# Fitting a nanobody to the helices of an ArsR family regulator

The surface our nanobody covers is mostly helical, with acidic side chains and arginines lying among small hydrophobic patches. It belongs to the target, an ArsR family DNA-binding transcriptional regulator from Microbacterium. Nothing here rests on binding measurements; every structure and outcome is computed.

The target: MTMTQDLAAAVSLFHSLADHSRLSILRRLSAGEARVRDLTDELGLAQSTVSEHVGCLRECGLVVARSEGRQNFYSVSTPEVIDVLEAAERLLAATGFKVDLCKTYGSDAR

The starting nanobody: QVQLVESGGGSVQAGGSLRLSCAASGNTSSLHNMGWFRQAPGKEREGVAALSVRSGYTYYADSVKGRFTVSLDNAKNTVYLQMNSLKPEDTALYYCAASRIVGLLLFLFGGEATYWGQGTQVTVSA

Predicted structure:
């Protein structure tokens, strides 16, 4: 894997995580598999929003689906997904959450 | 379902030490966070110390940093809190807690702890 290809893929990975609802879904799936209905009920999100985000996460390789009858149960695809989420939290703590106050990327800039 | 049982509480003079234990049983294989909270009389329950089961990373409330150490024995599904240099203000009912959702800081300070023990009393006299 070339250095240029590695950076492009890493940028895509971070883009796939850059959404509050999608992150909430991914975090909830860290606790175990869930159907879209379970996610809508537990996270207070619309069904269309959840369906779109789990579809994106699945296409990005971050979640997998298990079919049972007419229902799909989603789960994180690999433990490395959990590692990324935990590392992100450690980075935020180590930097004092300064990215949230950043003029370019912080909460007030969005 | 997860059951958490604390032990090791007691009375000690200021400057002393205690070690709390919390044995977890039931469906523990998917827990992500385990840790300790405390509630002093007339105060809200507050996070004290916690760790990520998978990474071993730990986090502490400022008031206990350097004095308390949280640790996990995976083989026994038991989390410990070693409390050194105890002060009267550490007097509280200490609770073990756990959660399945990744996020150590939201667990400890953000209200995401979901499984709770019944608590063990720690009393530190002047």
């Amino acid at each position: 894997m070339t250095m240029t290809q590695d950076l492009a893929a890493a940028v895509s990975l971070f883009h796939s995580l850059a959404d509050h609802s999608r992150l909430s879904i991914l975090r909830r799936l860290s606790a175990g598999e869930a159907r879209v209905r379970d996610l809508t009920d537990e996270l207070g999100l619309a069904q269309s929003t959840v369906s779109e985000h789990v579809g994106c996460l699945r296409e990005c390789g971050l979640v997998v689906a298990r079919s049972e009858g007419r229902q799909n149960f989603y789960s994180v695809s690999t433990p490395e997904v959990i590692d990324v989420l935990e590392a992100a939290e450690r980075l935020l703590a180590a930097t004092g959450f300064k990215v949230d106050l950043c003029k370019t990327y912080g909460s007030d800039a969005r | 379902q997860v059951q958490l049982v604390e032990s090791g509480g007691g009375s000690v003079q200021a400057g002393g030490s205690l070690r709390l234990s919390c044995a977890a049983s039931g469906n523990t294989s998917s827990l992500h966070n385990m840790g300790w909270f405390r509630q002093a009389p007339g105060k809200e329950r507050e996070g004290v110390a916690a760790l990520s089961v998978r990474s071993g990373y730990t986090y502490y409330a400022d008031s206990v940093k350097g004095r308390f150490t949280v640790s996990l024995d995976n083989a026994k599904n038991t989390v410990y809190l070693q409390m050194n240099s105890l002060k009267p203000e550490d007097t509280a009912l200490y609770y073990c807690a756990a959660s399945r959702i990744v996020g150590l800081l939201l667990f400890l300070f953000g209200g995401e702890a979901t499984y709770w023990g019944q608590g063990t009393q720690v009393t530190v006299s002047a």

Numbering runs sequentially along each chain, not by an antibody scheme. The binder's CDR1 meets target S30, CDR2 lies along target I82, D83, E86 and R90, and CDR3 spans from target R27 to E89 and F97. Each trial mutates the binder's parent sequence, meaning the best design so far.

## 1. Briefly, what does H32N/I101L/E112D do to binding?

It sharply impairs predicted binding. In CDR1, H32 hydrogen bonds to the backbone of target S30, which the shorter asparagine only grazes. In CDR3, I101 rests against target R27, while leucine merely brushes that area. D112 keeps the salt bridge to R27, and binder R54 gains a hydrogen bond to the backbone of target P79. The loosened contacts may explain the decline.

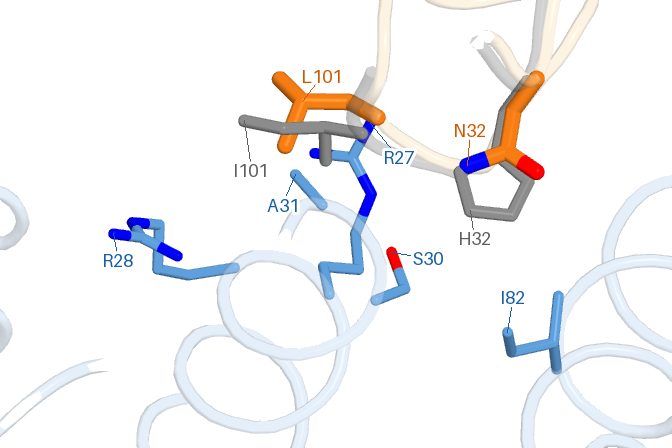
I101L and H32N near target R27, S30 and A31, with old side chains gray, new ones orange and target residues blue. Only one of the repeated predictions is pictured each time, with dashes for its possible hydrogen bonds; the text goes by what most predictions agree on, which may be fewer bonds.

## 2. If we make I101Y/L106P, do we lose affinity?

Yes, predicted affinity falls steeply, and no reliable pose emerges. Both CDR3 positions border target R27, I101 closely and L106 lightly. Tyrosine may be too bulky, or proline may distort the loop.

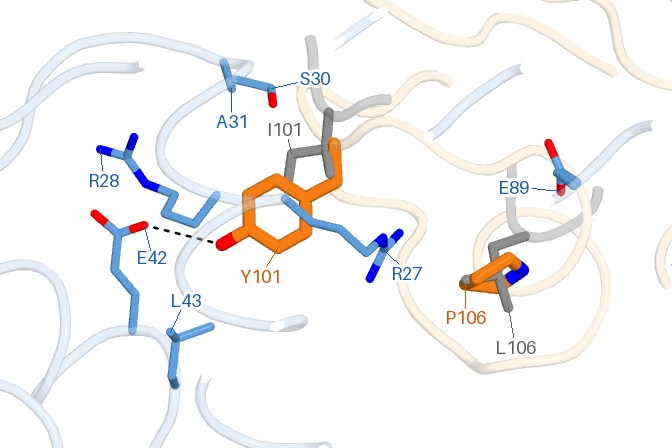
I101Y and L106P with target R27, S30, A31 and E89.

## 3. Does S30K/Y57L/G103N make the binder less sticky?

Yes, it is predicted to be much less sticky, with its placement uncertain. The binder's own S30 has no steady contact to lose, but Y57 in CDR2 lies against target R90, and leucine lacks its flat ring. G103 in CDR3 skims target R27 and E89, where asparagine might not fit.

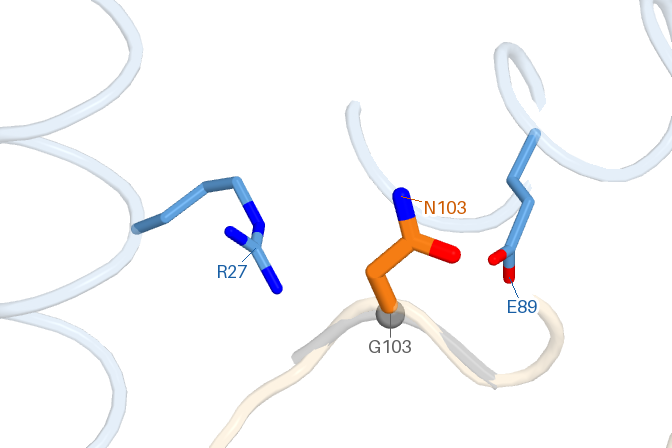
G103N laid onto the parent's pose, beside target R27 and E89.

## 4. Is I101K/L105D an improvement over the parent sequence?

No, it is a large predicted step backward, without a trustworthy pose. Lysine puts positive charge where I101 touches the positive target R27. Aspartate puts negative charge where L105 nestles against target E89, A93 and F97. Either could plausibly repel its neighbor.

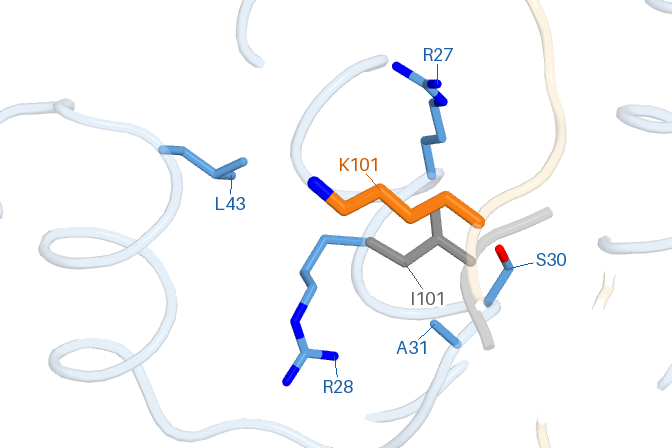
I101K near target R27, R28, S30 and A31.

## 5. In short, how does S52R/R54Y/L104D affect binding?

It badly impairs predicted binding, leaving the arrangement unresolved. In the parent's CDR2, S52 hydrogen bonds to target E86, and R54 touches target I82 and forms a salt bridge with D83. Tyrosine cannot supply that charge. L104 bonds through its backbone to target E89, probably an unwelcoming neighbor for aspartate.

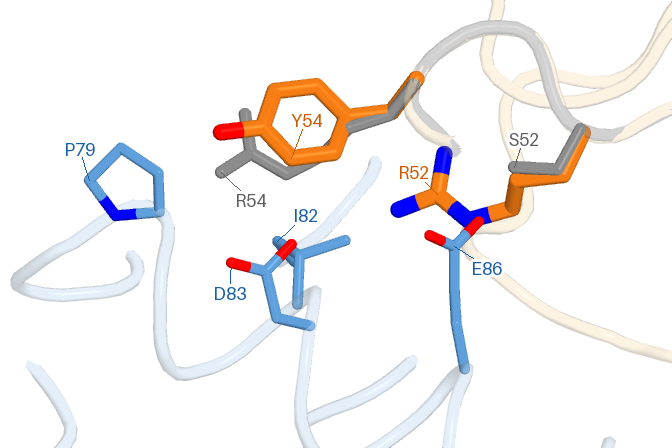
R54Y and S52R laid onto the parent's pose, with target I82, D83 and E86.

## 6. If we make S52L/L104F/L106Y, do we lose affinity?

No, we gain predicted affinity, and this becomes the parent sequence. L52 trades serine's hydrogen bond for packing against target E86. F104 keeps the backbone bond to target E89 and adds side-chain contact with E89 and R90. Y106 settles against target R27 and E89, which leucine hardly reached, though binder R54 leaves target I82.

Aromatic rings can cover the carbon-rich stems of arginine and glutamate. That may explain the gain, but no mutation is tested alone.

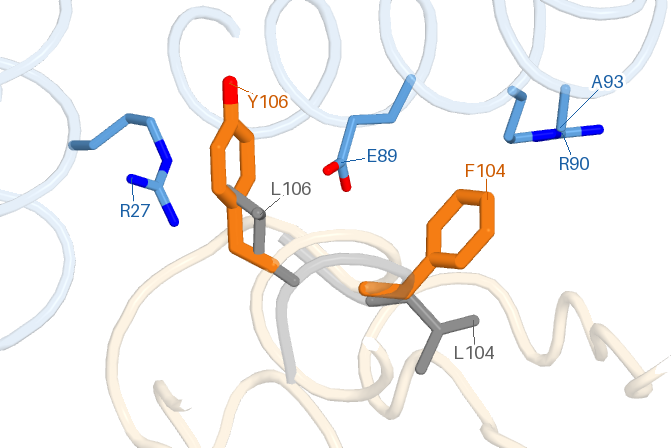
L104F and L106Y with target R27, E89 and R90.

## 7. Is the binder less sticky with Y57M/L105F?

Yes, far less sticky in the prediction. M57 still lies on target R90. F105 keeps leucine's contact with target F97 but loses both its packing and its backbone bond with E89. Binder Y59 also leaves target A93, while R100 gains a bond to the backbone of target A31. The larger ring may pull CDR3 away from E89.

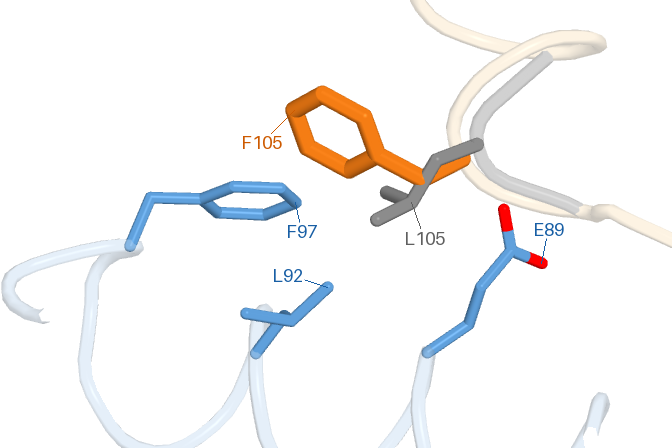
L105F beside target E89, L92 and F97.

## 8. Does R54Y/Y59M improve on the parent sequence?

No, it is predicted to be much worse, and cannot be placed with confidence. These CDR2 mutations remove the charge R54 offers target D83 and the ring Y59 lays on target A93. Either loss could matter.

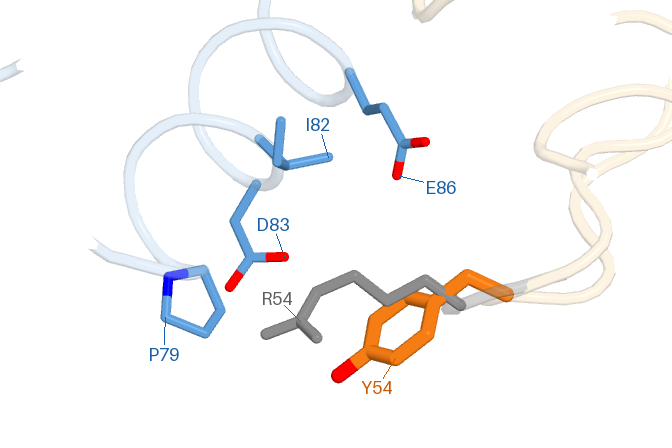
R54Y near target P79, I82, D83 and E86.

## 9. Briefly, what does Y57A/Y106T mean for binding?

It greatly weakens predicted binding. A57 scarcely reaches target R90, and binder F104 loses that contact too. T106 hydrogen bonds to target R27 but gives up tyrosine's packing on R27 and E89. Binder R54 regains target I82, which apparently cannot make up for the lost aromatic coverage.

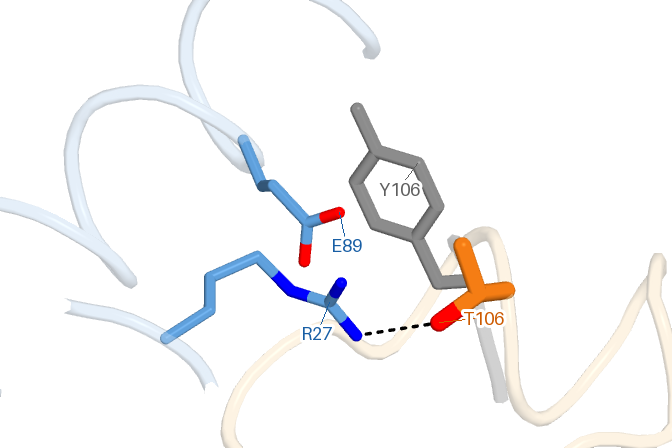
Y106T with target R27 and E89.

## 10. If we make L52F/R54W, does affinity drop?

Yes, predicted affinity falls. F52 rests on target E86 as leucine did. W54 packs against target P79 and I82 but gives up the salt bridge with D83, suggesting that hydrophobic contact is an incomplete substitute for the charge pair.

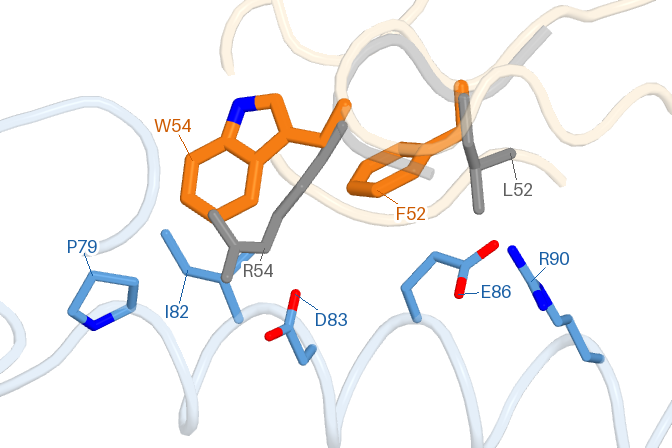
R54W and L52F with target P79, I82, D83 and E86.

## 11. Does R54V/Y57H/G103T leave the binder less sticky?

Yes, predicted binding is far weaker, with no dependable pose. Valine cannot pair with target D83, histidine offers target R90 a smaller ring, and threonine adds a branched side chain where glycine skims target E89. Their effects cannot be separated.

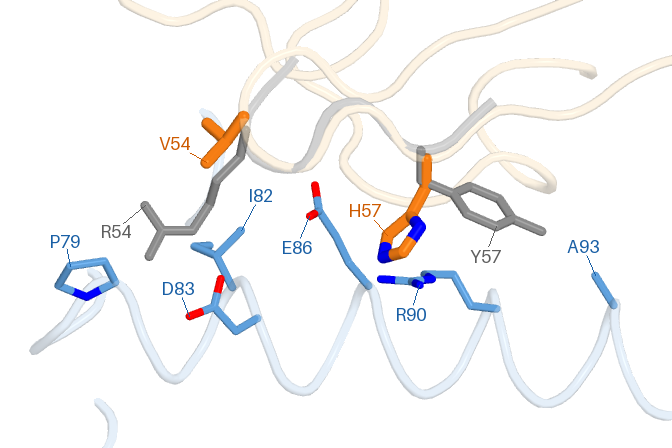
R54V and Y57H laid onto the parent's pose, with target D83, E86 and R90.

## 12. Is L52A/E112D an improvement over the parent sequence?

Yes, it is a predicted improvement, and both mutations carry forward into a new parent sequence. A52 only grazes target E86, where leucine packed, while binder S55 now hydrogen bonds to E86. D112 preserves the salt bridge with target R27, and Y106 gains a backbone bond to target E89.

Alanine may leave room for S55 to approach. E112D also appears in the much weaker first variant, so it guarantees no gain, and neither mutation can take sole credit.

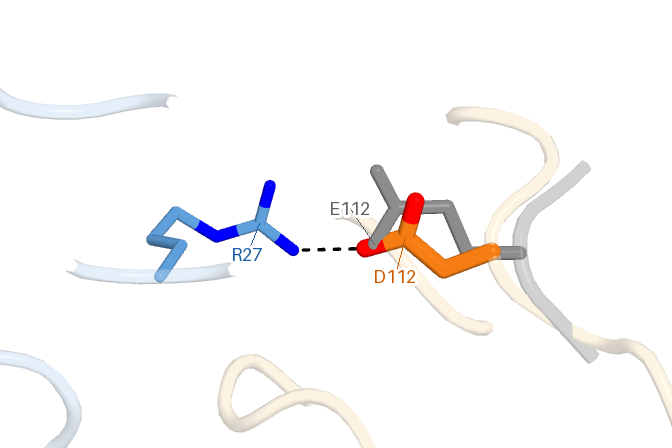
E112D beside target R27.

## 13. In brief, how does H32D/G103R affect binding?

It severely impairs predicted binding, and the pose is uncertain. The parent's H32 bonds to the backbone of target S30 and packs on S30 and I82; aspartate's carboxylate is a poor partner for a backbone carbonyl or a hydrophobic patch. Arginine at 103 might attract target E89, but needs far more room than glycine.

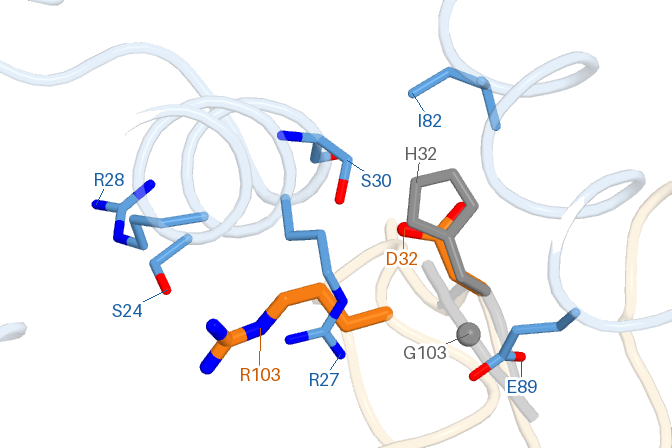
H32D and G103R laid onto the parent's pose, with target R27, S30, I82 and E89.

## 14. If we make V102I/G103Y, do we lose affinity?

Yes, predicted affinity drops a long way, with no convincing placement. V102 in CDR3 sits among target S30, I82, L85 and E86, its backbone bonded to R27 and S30. Even isoleucine might overfill that space, though the large tyrosine replacing G103 next door could equally be responsible.

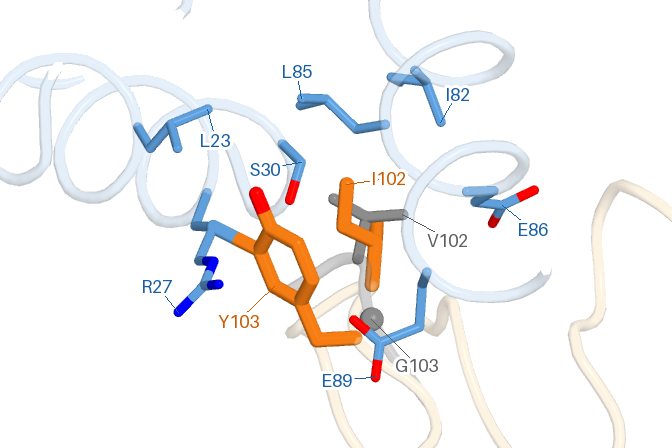
V102I and G103Y among target R27, S30, I82, L85, E86 and E89.

## 15. Does A52S/R100N/F104L make the binder less sticky?

Yes, much less sticky by prediction. S52 recovers its hydrogen bond to target E86, but binder S55 loses its own. N100 keeps arginine's packing on target A31 and adds a backbone-to-backbone bond. L104 retains the backbone bond to target E89 but sheds phenylalanine's packing on E86, E89 and R90, and binder H32 leaves target I82. The new bonds seem not to repay the lost packing.

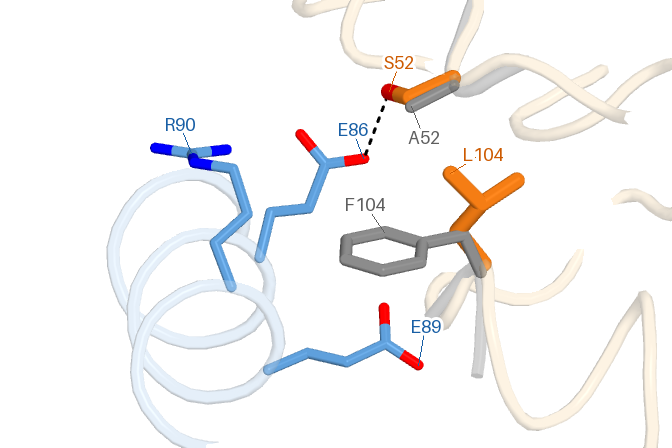
F104L and A52S with target E86, E89 and R90.

## 16. Is R54K/Y59K better than the parent sequence?

No, it is a large predicted setback, lacking a reliable pose. K54 keeps the positive charge that faces target D83, but not arginine's reach or forked tip. K59 puts a charge where tyrosine touches the nonpolar target A93, so this is no clean test of lysine at 54.

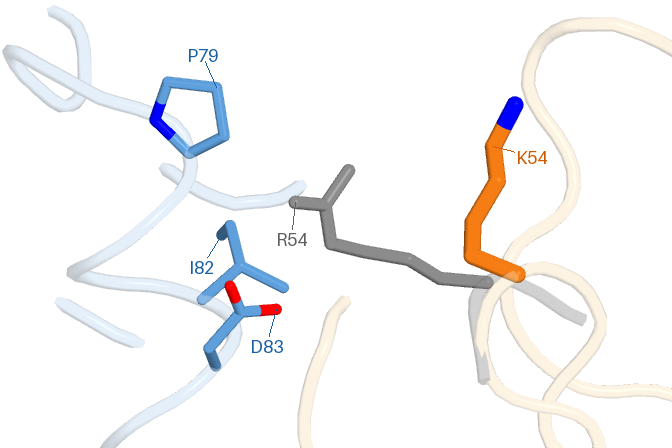
R54K laid onto the parent's pose, near target P79, I82 and D83.

## 17. Briefly, what does S55E/Y57F/L105V do to binding?

It strongly impairs predicted binding, and the complex is left uncertain. Glutamate replaces the serine bonded to target E86, probably setting like charges together. F57 drops the hydroxyl from the ring on target R90, and V105 may be too short to reach target F97.

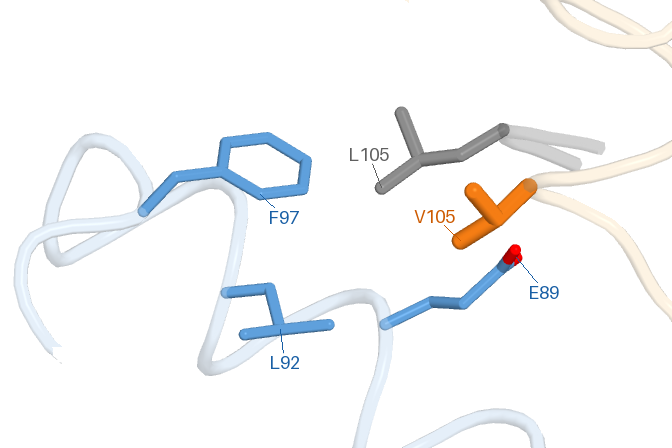
L105V laid onto the parent's pose, near target E89, L92 and F97.

## The resulting design

The best design overall comes from trial 12 and differs from the start by S52A/L104F/L106Y/E112D. It is predicted to bind better than the starting nanobody, with moderate confidence in the modelled interface.

Its sequence: QVQLVESGGGSVQAGGSLRLSCAASGNTSSLHNMGWFRQAPGKEREGVAALAVRSGYTYYADSVKGRFTVSLDNAKNTVYLQMNSLKPEDTALYYCAASRIVGFLYFLFGGDATYWGQGTQVTVSA

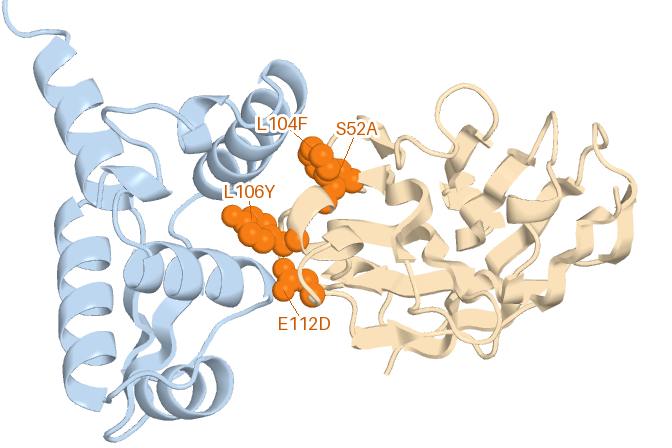
The whole final complex, with the target pale blue, the binder pale orange and side chains that differ from the start as orange spheres.

## What this target wants

The predictions favor a CDR3 that combines backbone hydrogen bonds with close packing. Binder V102 fits against target I82 and L85 while bonding to R27 and S30, and the backbone of 104 to 106 holds target E89. Aromatics suit 104 and 106, leucine suits 105 beside target F97, and I101 and an acidic residue at 112 engage target R27.

In CDR2, they favor arginine at 54 for target D83, alanine at 52 with serine at 55 by E86, and tyrosines at 57 and 59 over R90 and A93. In CDR1, histidine at 32 suits the backbone of target S30.

Because mutations always arrive together, these preferences are inferences. The predictions argue against giving glycine 103 a side chain, placing like charges near target R27, E86 or E89, and trading aromatic coverage for an isolated hydrogen bond.